Side-Chain Changes in a Minibinder for a DUF4188 Domain-Containing Protein

Target, a DUF4188 domain-containing protein: MSARRVQGWVPDFSGYPDLVVMYLGMRVRSLRGLKTAIFIGPPIDRAGAARPDGLLHYENRIVYQFFPFHVGMRWYWRDMESLEAWARTEPHRTWWMRFTQDAQGVGIWHETYHMRGGMEAIYTTPDTHPGFGGFMPVMPARGTMASRHQHHAASDLSDLPEPSGPERDAA

Starting binder: PRLRLLSREVREYELGDERVESAVEIYRDEDTGDIYIFMAQRELDTGEIIVLVFVNGDVVVTNLEELRRFLRELL

This is the structural model for those sequences.
């Protein structure tokens, strides 16, 4: 009955009303494709490090699987206008033109998420997390998260892992 | 460094019309906590091999010459 509750942590989205997230993956479809995936990394890192106007945060080299190799990234933009302005310039313009003429042994996919309608995240530790937690303040979740289907009476708490780390406050 | 093997996996599969053998080994350096991922992929018809090494998510080796140098310095 007296069990340690898992403390939820959420990002403070209030500073990011127009946020756009670009989520991208590159699947290796040939040996040539593995070379492609290896060698595009440094130019992409340099493009993010240049801090284009409106780029809030970026995460490269997300490995989805090894067999076959599938790697991706998430780039976080202030708004859609800043993303589109960047996409029309170098180096992205040339990368895209090359890909449309020659897939280079890979497949790629993009997903673009817009803040309109809201975004949500939950973390079960106060650690620094990738994603929104990498650049937004995070704070303890309120009990209003109870609107999820998964909340139950305290009698089921024996199945939950206990938190162990120190926490950081967002306040 | 004191590398502890965490995982080793080898698979054979088709990538389009190519048959490949791929291997991944993951190690932890017990002194630093660094994670090393060694990848090799061999195309079975040609024998072509590509190797990669990641340390904490950063690519540090992209070919056999770099691998040999990397391993020499690791000793």
């Amino acid at each position: 009955m007296s069990a340690r509750r898992v403390q939820g942590w959420v990002p403070d989205f209030s500073g990011y009303p127009d946020l756009v997230v670009m989520y991208l993956g590159m699947r290796v479809r040939s040996l040539r494709g593995l070379k492609t995936a290896i060698f595009i990394g440094p130019p992409i890192d340099r493009a993010g490090a240049a801090r284009p106007d409106g780029l809030l945060h970026y995460e490269n080299r997300i490995v989805y699987q090894f067999f076959p190799f599938h790697v991706g990234m998430r780039w976080y933009w202030r708004d859609m206008e800043s993303l589109e302005a960047w996409a029309r310039t170098e180096p992205h313009r040339t990368w895209w033109m090359r890909f449309t003429q020659d897939a280079q042994g890979v497949g790629i996919w993009h997903e673009t998420y817009h803040m309109r309608g809201g975004m949500e995240a939950i973390y079960t530790t106060p650690d620094t997390h990738p994603g929104f937690g990498g650049f937004m303040p995070v704070m303890p979740a309120r009990g209003t998260m109870a609107s999820r289907h998964q909340h139950h009476a305290a009698s089921d708490l024996s199945d939950l892992p206990e938190p162990s780390g120190p926490e950081r406050d967002a306040a | 460094p004191r590398l502890r093997l965490l995982s080793r996996e080898v698979r054979e599969y088709e990538l389009g019309d190519e048959r490949v053998e791929s291997a991944v080994e993951i190690y932890r350096d017990e002194d630093t906590g660094d994670i090393y991922i060694f990848m090799a992929q061999r195309e079975l018809d040609t024998g072509e091999i590509i190797v990669l090494v990641f340390v904490n998510g950063d690519v540090v080796v992209t070919n056999l010459e770099e691998l040999r140098r990397f391993l020499r310095e690791l000793l």

All structures and binding effects described here come from computation rather than measurement.

1. E18Q/D58P alters binder Glu18, which touches target Ser30 and hydrogen-bonds to the Leu31 backbone, and binder Asp58, which forms a salt bridge with target Arg61. On this prediction, the pair would weaken binding. No reliable pose emerges. Both acidic groups are gone and proline suits a strand poorly, so either change could be responsible.

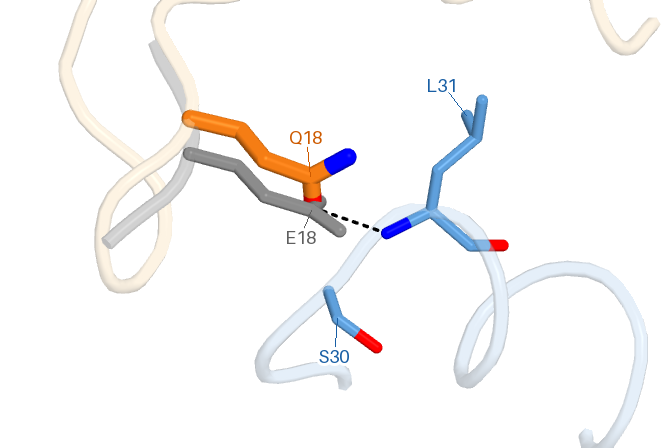
E18Q beside target Ser30 and Leu31, with the old side chain gray, the new one orange and target residues blue. Only one of the repeated predictions is pictured each time, with dashes for its possible hydrogen bonds; some don't hold up in repeat predictions, and the text doesn't count them.

2. S22V/T62L replaces binder Ser22, against target Phe67, and Thr62, against target Ile38. Modeling suggests that the binder retains its affinity, and the starting design remains the current lead. Val22 keeps the Phe67 contact, while Leu62 finds no lasting partner. Binder Phe54 reaches target Phe66 and the Asp58 salt bridge disappears, so gains and losses may cancel.

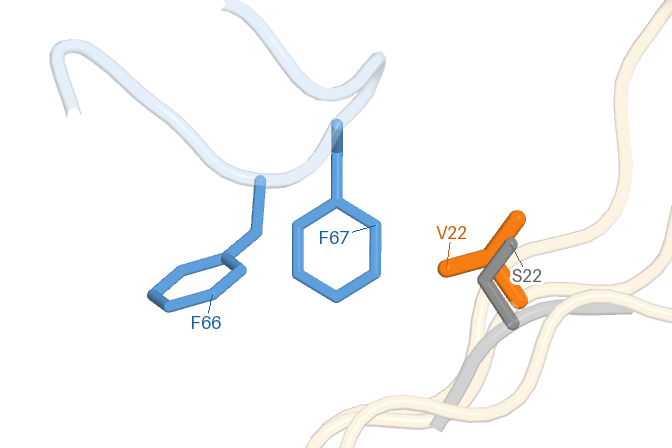
S22V beside target Phe66 and Phe67.

3. R11W/L15D/G57W changes binder Arg11, on target Phe67; Leu15, among target Val28, Arg29, Ser30 and Pro68; and Gly57, which grazes target Arg61. Carrying these changes, the binder is expected to attach far less firmly. Its placement is uncertain. A carboxylate in leucine's partly nonpolar niche is a plausible cause, though either tryptophan could also interfere.

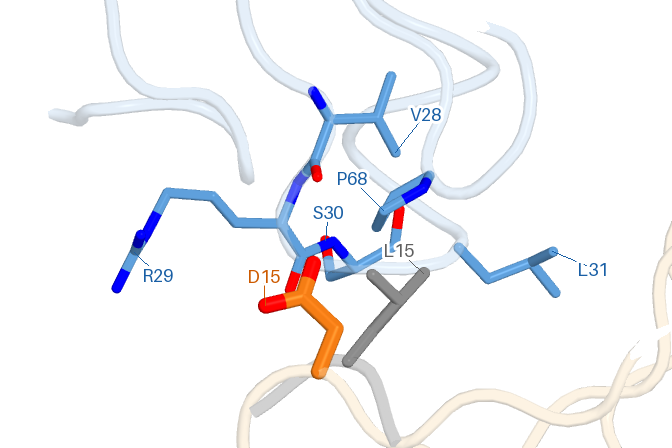
L15D near target Val28, Arg29, Ser30 and Pro68, with the variant laid onto the earlier design's pose.

4. Y13W enlarges the binder ring lying against target Phe67 and Pro68. The binder ends up binding worse in the prediction and has no dependable pose. Since tryptophan is also aromatic, the likely difficulty is its size or shape.

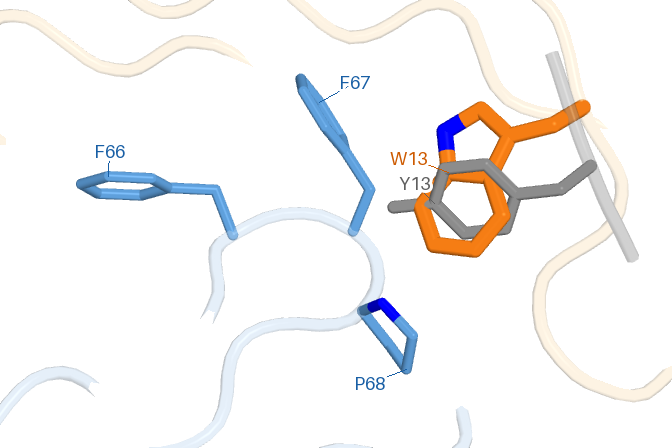
Y13W beside target Phe66, Phe67 and Pro68.

5. E9I replaces a first-strand binder glutamate that rests on target Phe67. Relative to the current lead, it is predicted to bind worse. The complex cannot be placed with confidence, leaving no contacts to explain the loss. A hydrophobic side chain beside this ring is evidently no automatic gain.

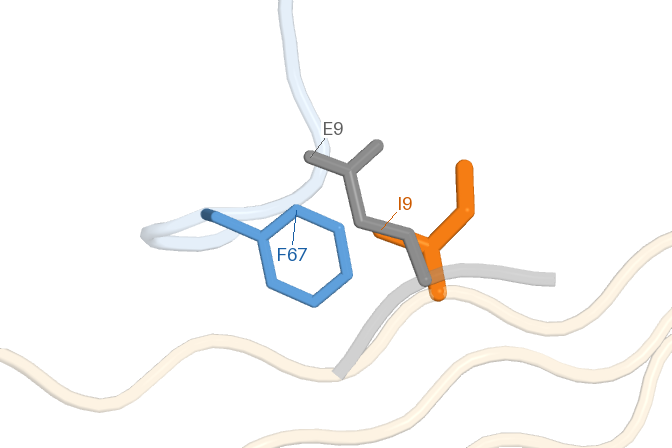
E9I beside target Phe67.

6. V59A shortens a fifth-strand binder residue that only brushes target Arg61. In summary, the prediction is neutral, and the change is not kept. Ala59 lightly touches target Ile38, and binder Met39 loses target Phe66. Valine probably contributes little here.

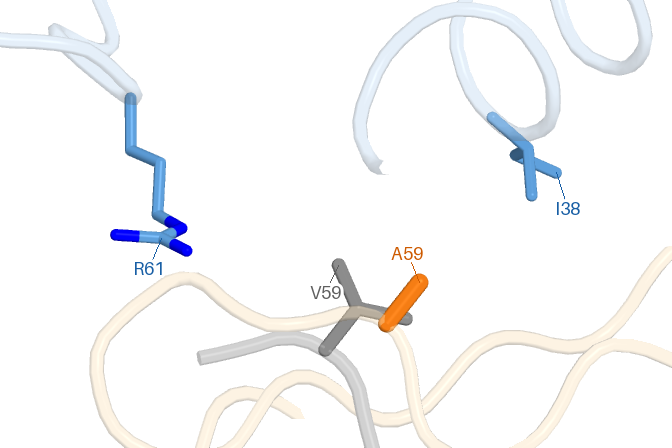
V59A near target Ile38 and Arg61.

7. I50V/V59L trims binder Ile50, which contacts the target's helical Leu31, Leu34 and Lys35, and lengthens Val59, at the edge of target Arg61. On this prediction, the pair would strengthen binding, and it becomes the current lead. Val50 keeps the same partners and Leu59 settles against target Ile38, although the Asp58 salt bridge is lost. Added nonpolar packing is a plausible reason, but neither change is tested alone.

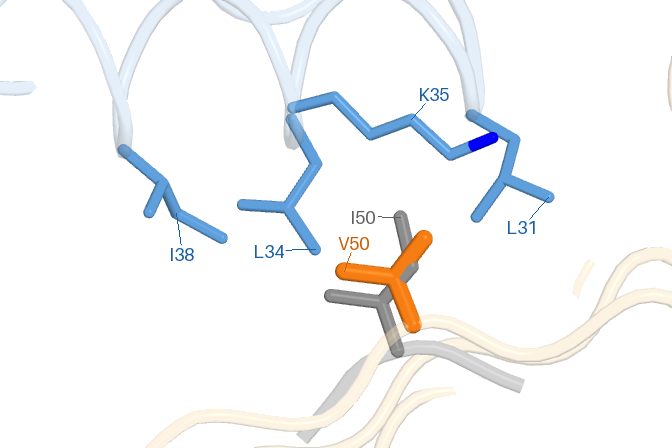
I50V beside target Leu31, Leu34, Lys35 and Ile38.

8. L15E/E48F/G57K alters binder Leu15, against target Arg29, Ser30 and Pro68; Glu48, which touches target Leu31 and pairs with Lys35; and Gly57, whose backbone hydrogen-bonds to target Arg61. Modeling suggests a large loss of affinity. No trustworthy pose results. Each change is suspect: position 15 becomes charged, Glu48's salt bridge is forfeited, and a lysine is introduced near the target's arginine.

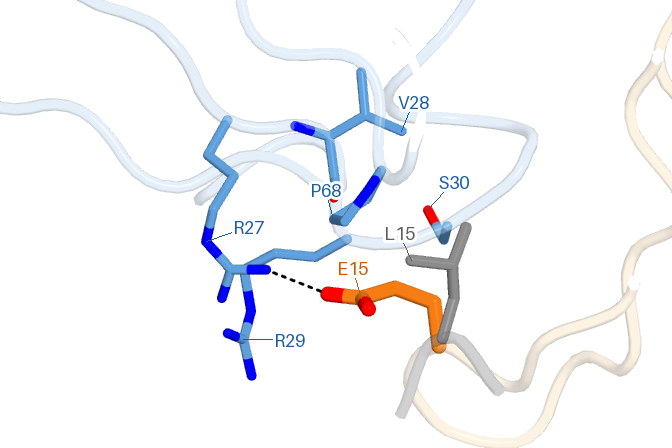
L15E near target Arg27, Val28, Arg29, Ser30 and Pro68.

9. E9K/I49G reverses the charge of binder Glu9, on target Phe67, and strips the side chain from Ile49, which has no persistent target contact. With this pair, the binder is expected to attach less firmly. Lys9 still meets Phe67 and Gly49 grazes target Leu31, but binder Glu48 loses both Leu31 and its salt bridge to target Lys35. Glycine may loosen the strand holding Glu48, though the charge reversal could also contribute.

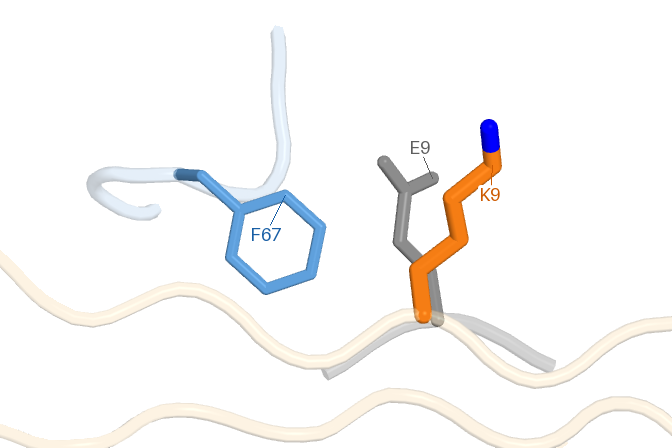
E9K beside target Phe67.

10. G57N adds a side chain to the binder loop whose backbone hydrogen-bonds to target Arg61. The binder ends up with better predicted binding and becomes the current lead. Asn57 preserves that bond and also lies against the arginine. A compact, uncharged polar group probably suits this charged neighbor, and replacing glycine may steady the loop.

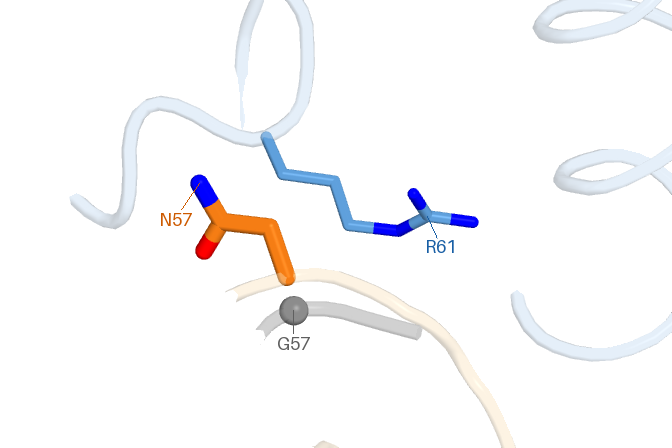
G57N beside target Arg61.

11. Q41T/L52A/F54Y changes binder Gln41, on target Leu31 and Leu34; Leu52, on target Leu34 and Ile38; and Phe54, on target Arg61. Relative to the current lead, the variant is predicted to bind better, and all three changes are carried forward. Thr41 and Tyr54 keep their predecessors' partners, while Ala52 retains only Ile38. Binder Gly16 gains a backbone-to-backbone hydrogen bond with target Arg29, and binder Thr62 shifts from Ile38 to target Phe39. Smaller side chains may let the sheet sit closer to the target helix, though individual contributions cannot be separated.

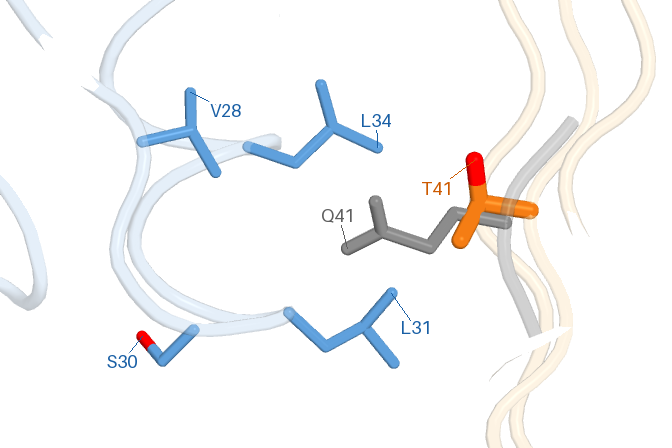
Q41T near target Val28, Ser30, Leu31 and Leu34.

12. E9I/L15N replaces binder Glu9, on target Phe67, and Leu15, among target Val28, Arg29, Ser30 and Pro68. The result is a predicted setback. Ile9 keeps Phe67, but Asn15 holds only Arg29 and Pro68, and binder Gly16 loses its backbone bond. Leucine may help seat the adjoining loop, although E9I is already unfavorable alone in step 5.

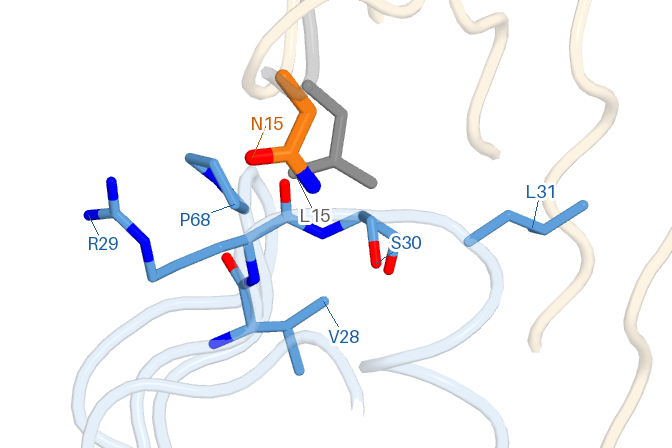
L15N near target Val28, Arg29, Ser30 and Pro68.

13. T62S removes a methyl group from the binder loop residue touching target Phe39. On this prediction, binding would be about the same, so threonine stays. Ser62 maintains the contact, suggesting that the methyl is dispensable. Binder Asn57 gains hydrogen bonding and packing with target Arg61, without clear benefit.

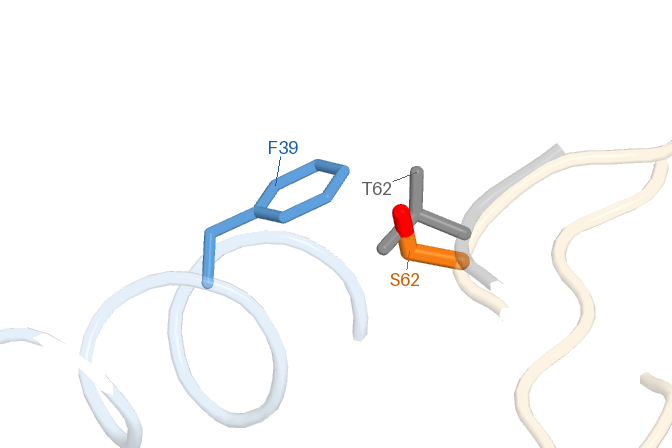
T62S beside target Phe39.

14. E43D/T62S shortens binder Glu43, which just reaches target Leu31, and again trims Thr62, against target Phe39. Modeling suggests that affinity is retained, and the current lead stands. Both contacts persist, while binder Glu18 loses target Ser30 and binder Asp58 approaches the like-charged target Asp45. Position 43 appears too peripheral for shortening to matter.

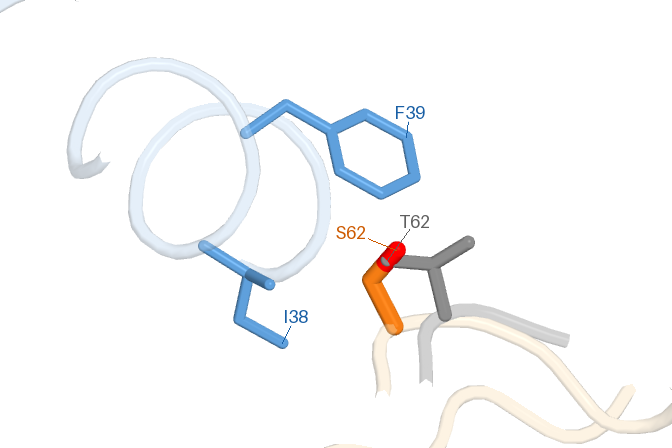
T62S near target Ile38 and Phe39.

15. Y13H/N57L/L59V alters binder Tyr13, on target Phe67 and Pro68; Asn57, backbone-bonded to target Arg61; and Leu59, on target Ile38 and Pro42. Carrying these changes, the binder is expected to attach much less firmly. His13 keeps its partners, but Leu57 trades the hydrogen bond for contact with target Arg61 and Val63. Val59 moves to target Ile62 and forms a backbone bond with Val63, binder Asp58 meets target Glu59 and Asn60, and binder Tyr54 reaches target Phe69. Meanwhile, binder Thr41 loses target Leu31 and Thr62 loses target Phe39. The new contacts apparently fail to compensate for a weaker hold on the helical surface.

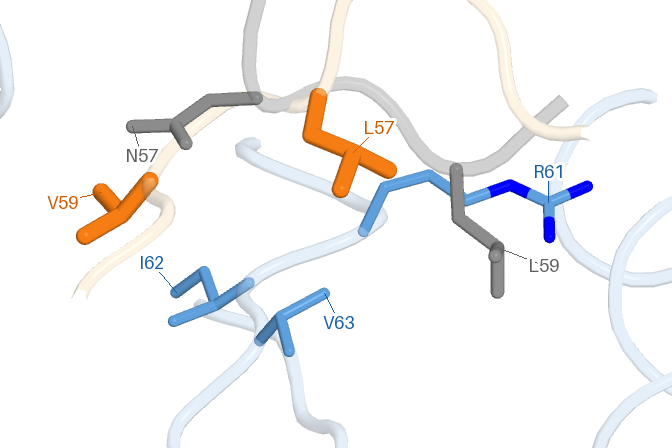
L59V and N57L near target Arg61, Ile62 and Val63, with the old binder laid onto the new pose.

16. L15K/Y54F replaces binder Leu15, among target Val28, Arg29, Ser30 and Pro68, and removes the hydroxyl from Tyr54, against target Arg61. The binder ends up binding far worse in the prediction. Phe54 keeps Arg61, whereas Lys15 loses Val28 and Ser30, and binder Gly16's backbone bond disappears. The resemblance to step 12 points toward position 15, perhaps aggravated by a positive charge near Arg29, but the missing hydroxyl may also matter.

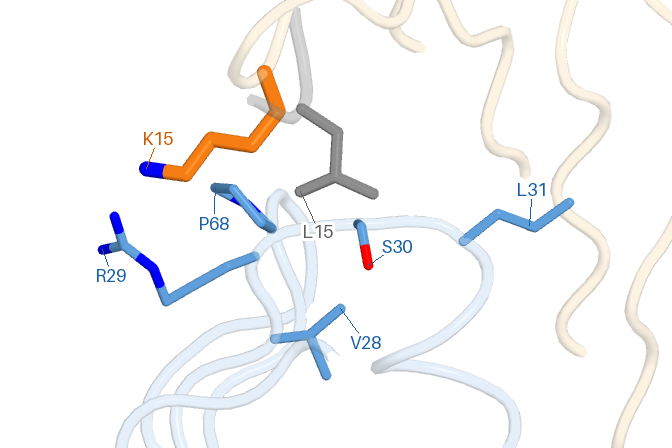
L15K near target Val28, Arg29, Ser30 and Pro68.

The best design is that of step 11, which carries Q41T/I50V/L52A/F54Y/G57N/V59L. It has a confidently modeled interface and is predicted to bind far better than the starting binder.

Final binder: PRLRLLSREVREYELGDERVESAVEIYRDEDTGDIYIFMATRELDTGEIVVAVYVNNDLVVTNLEELRRFLRELL

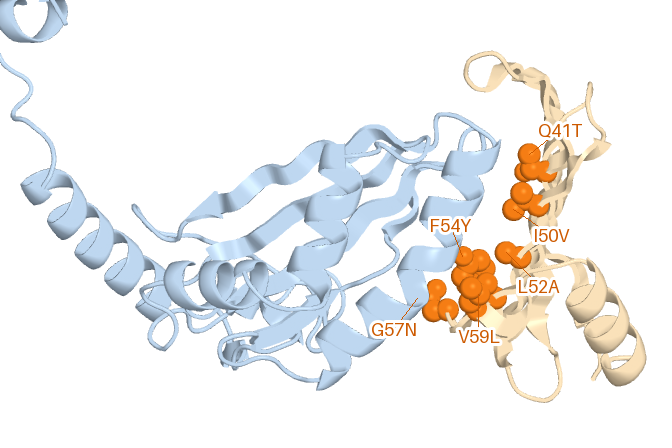
The final complex, with the target pale blue, the binder pale orange and side chains differing from the start as orange spheres.

The predictions favor a binder sheet that covers both the target's loop at Phe66 to Phe69 and its helical surface from Leu31 to Pro42. Against the loop, binder Val24, Ile37 and Met39 supply nonpolar packing, while Glu9, Arg11, Tyr13 and Ser22 surround target Phe67. Leucine is preferred at binder position 15, beside Gly16's backbone bond to target Arg29 and Glu18's bond to target Leu31. Against the helical surface, the favored combination is compact Thr41, Val50 and Ala52 with the longer Leu59, while Glu48 pairs with target Lys35. Target Arg61 is best met by binder Tyr54 and a small polar Asn57, and position 62 accepts threonine or serine.

The predictions argue against tryptophan at binder position 13 and isoleucine at 9. They also disfavor polar or charged residues at 15, glycine at 49 and proline at 58, although these appear only alongside other changes.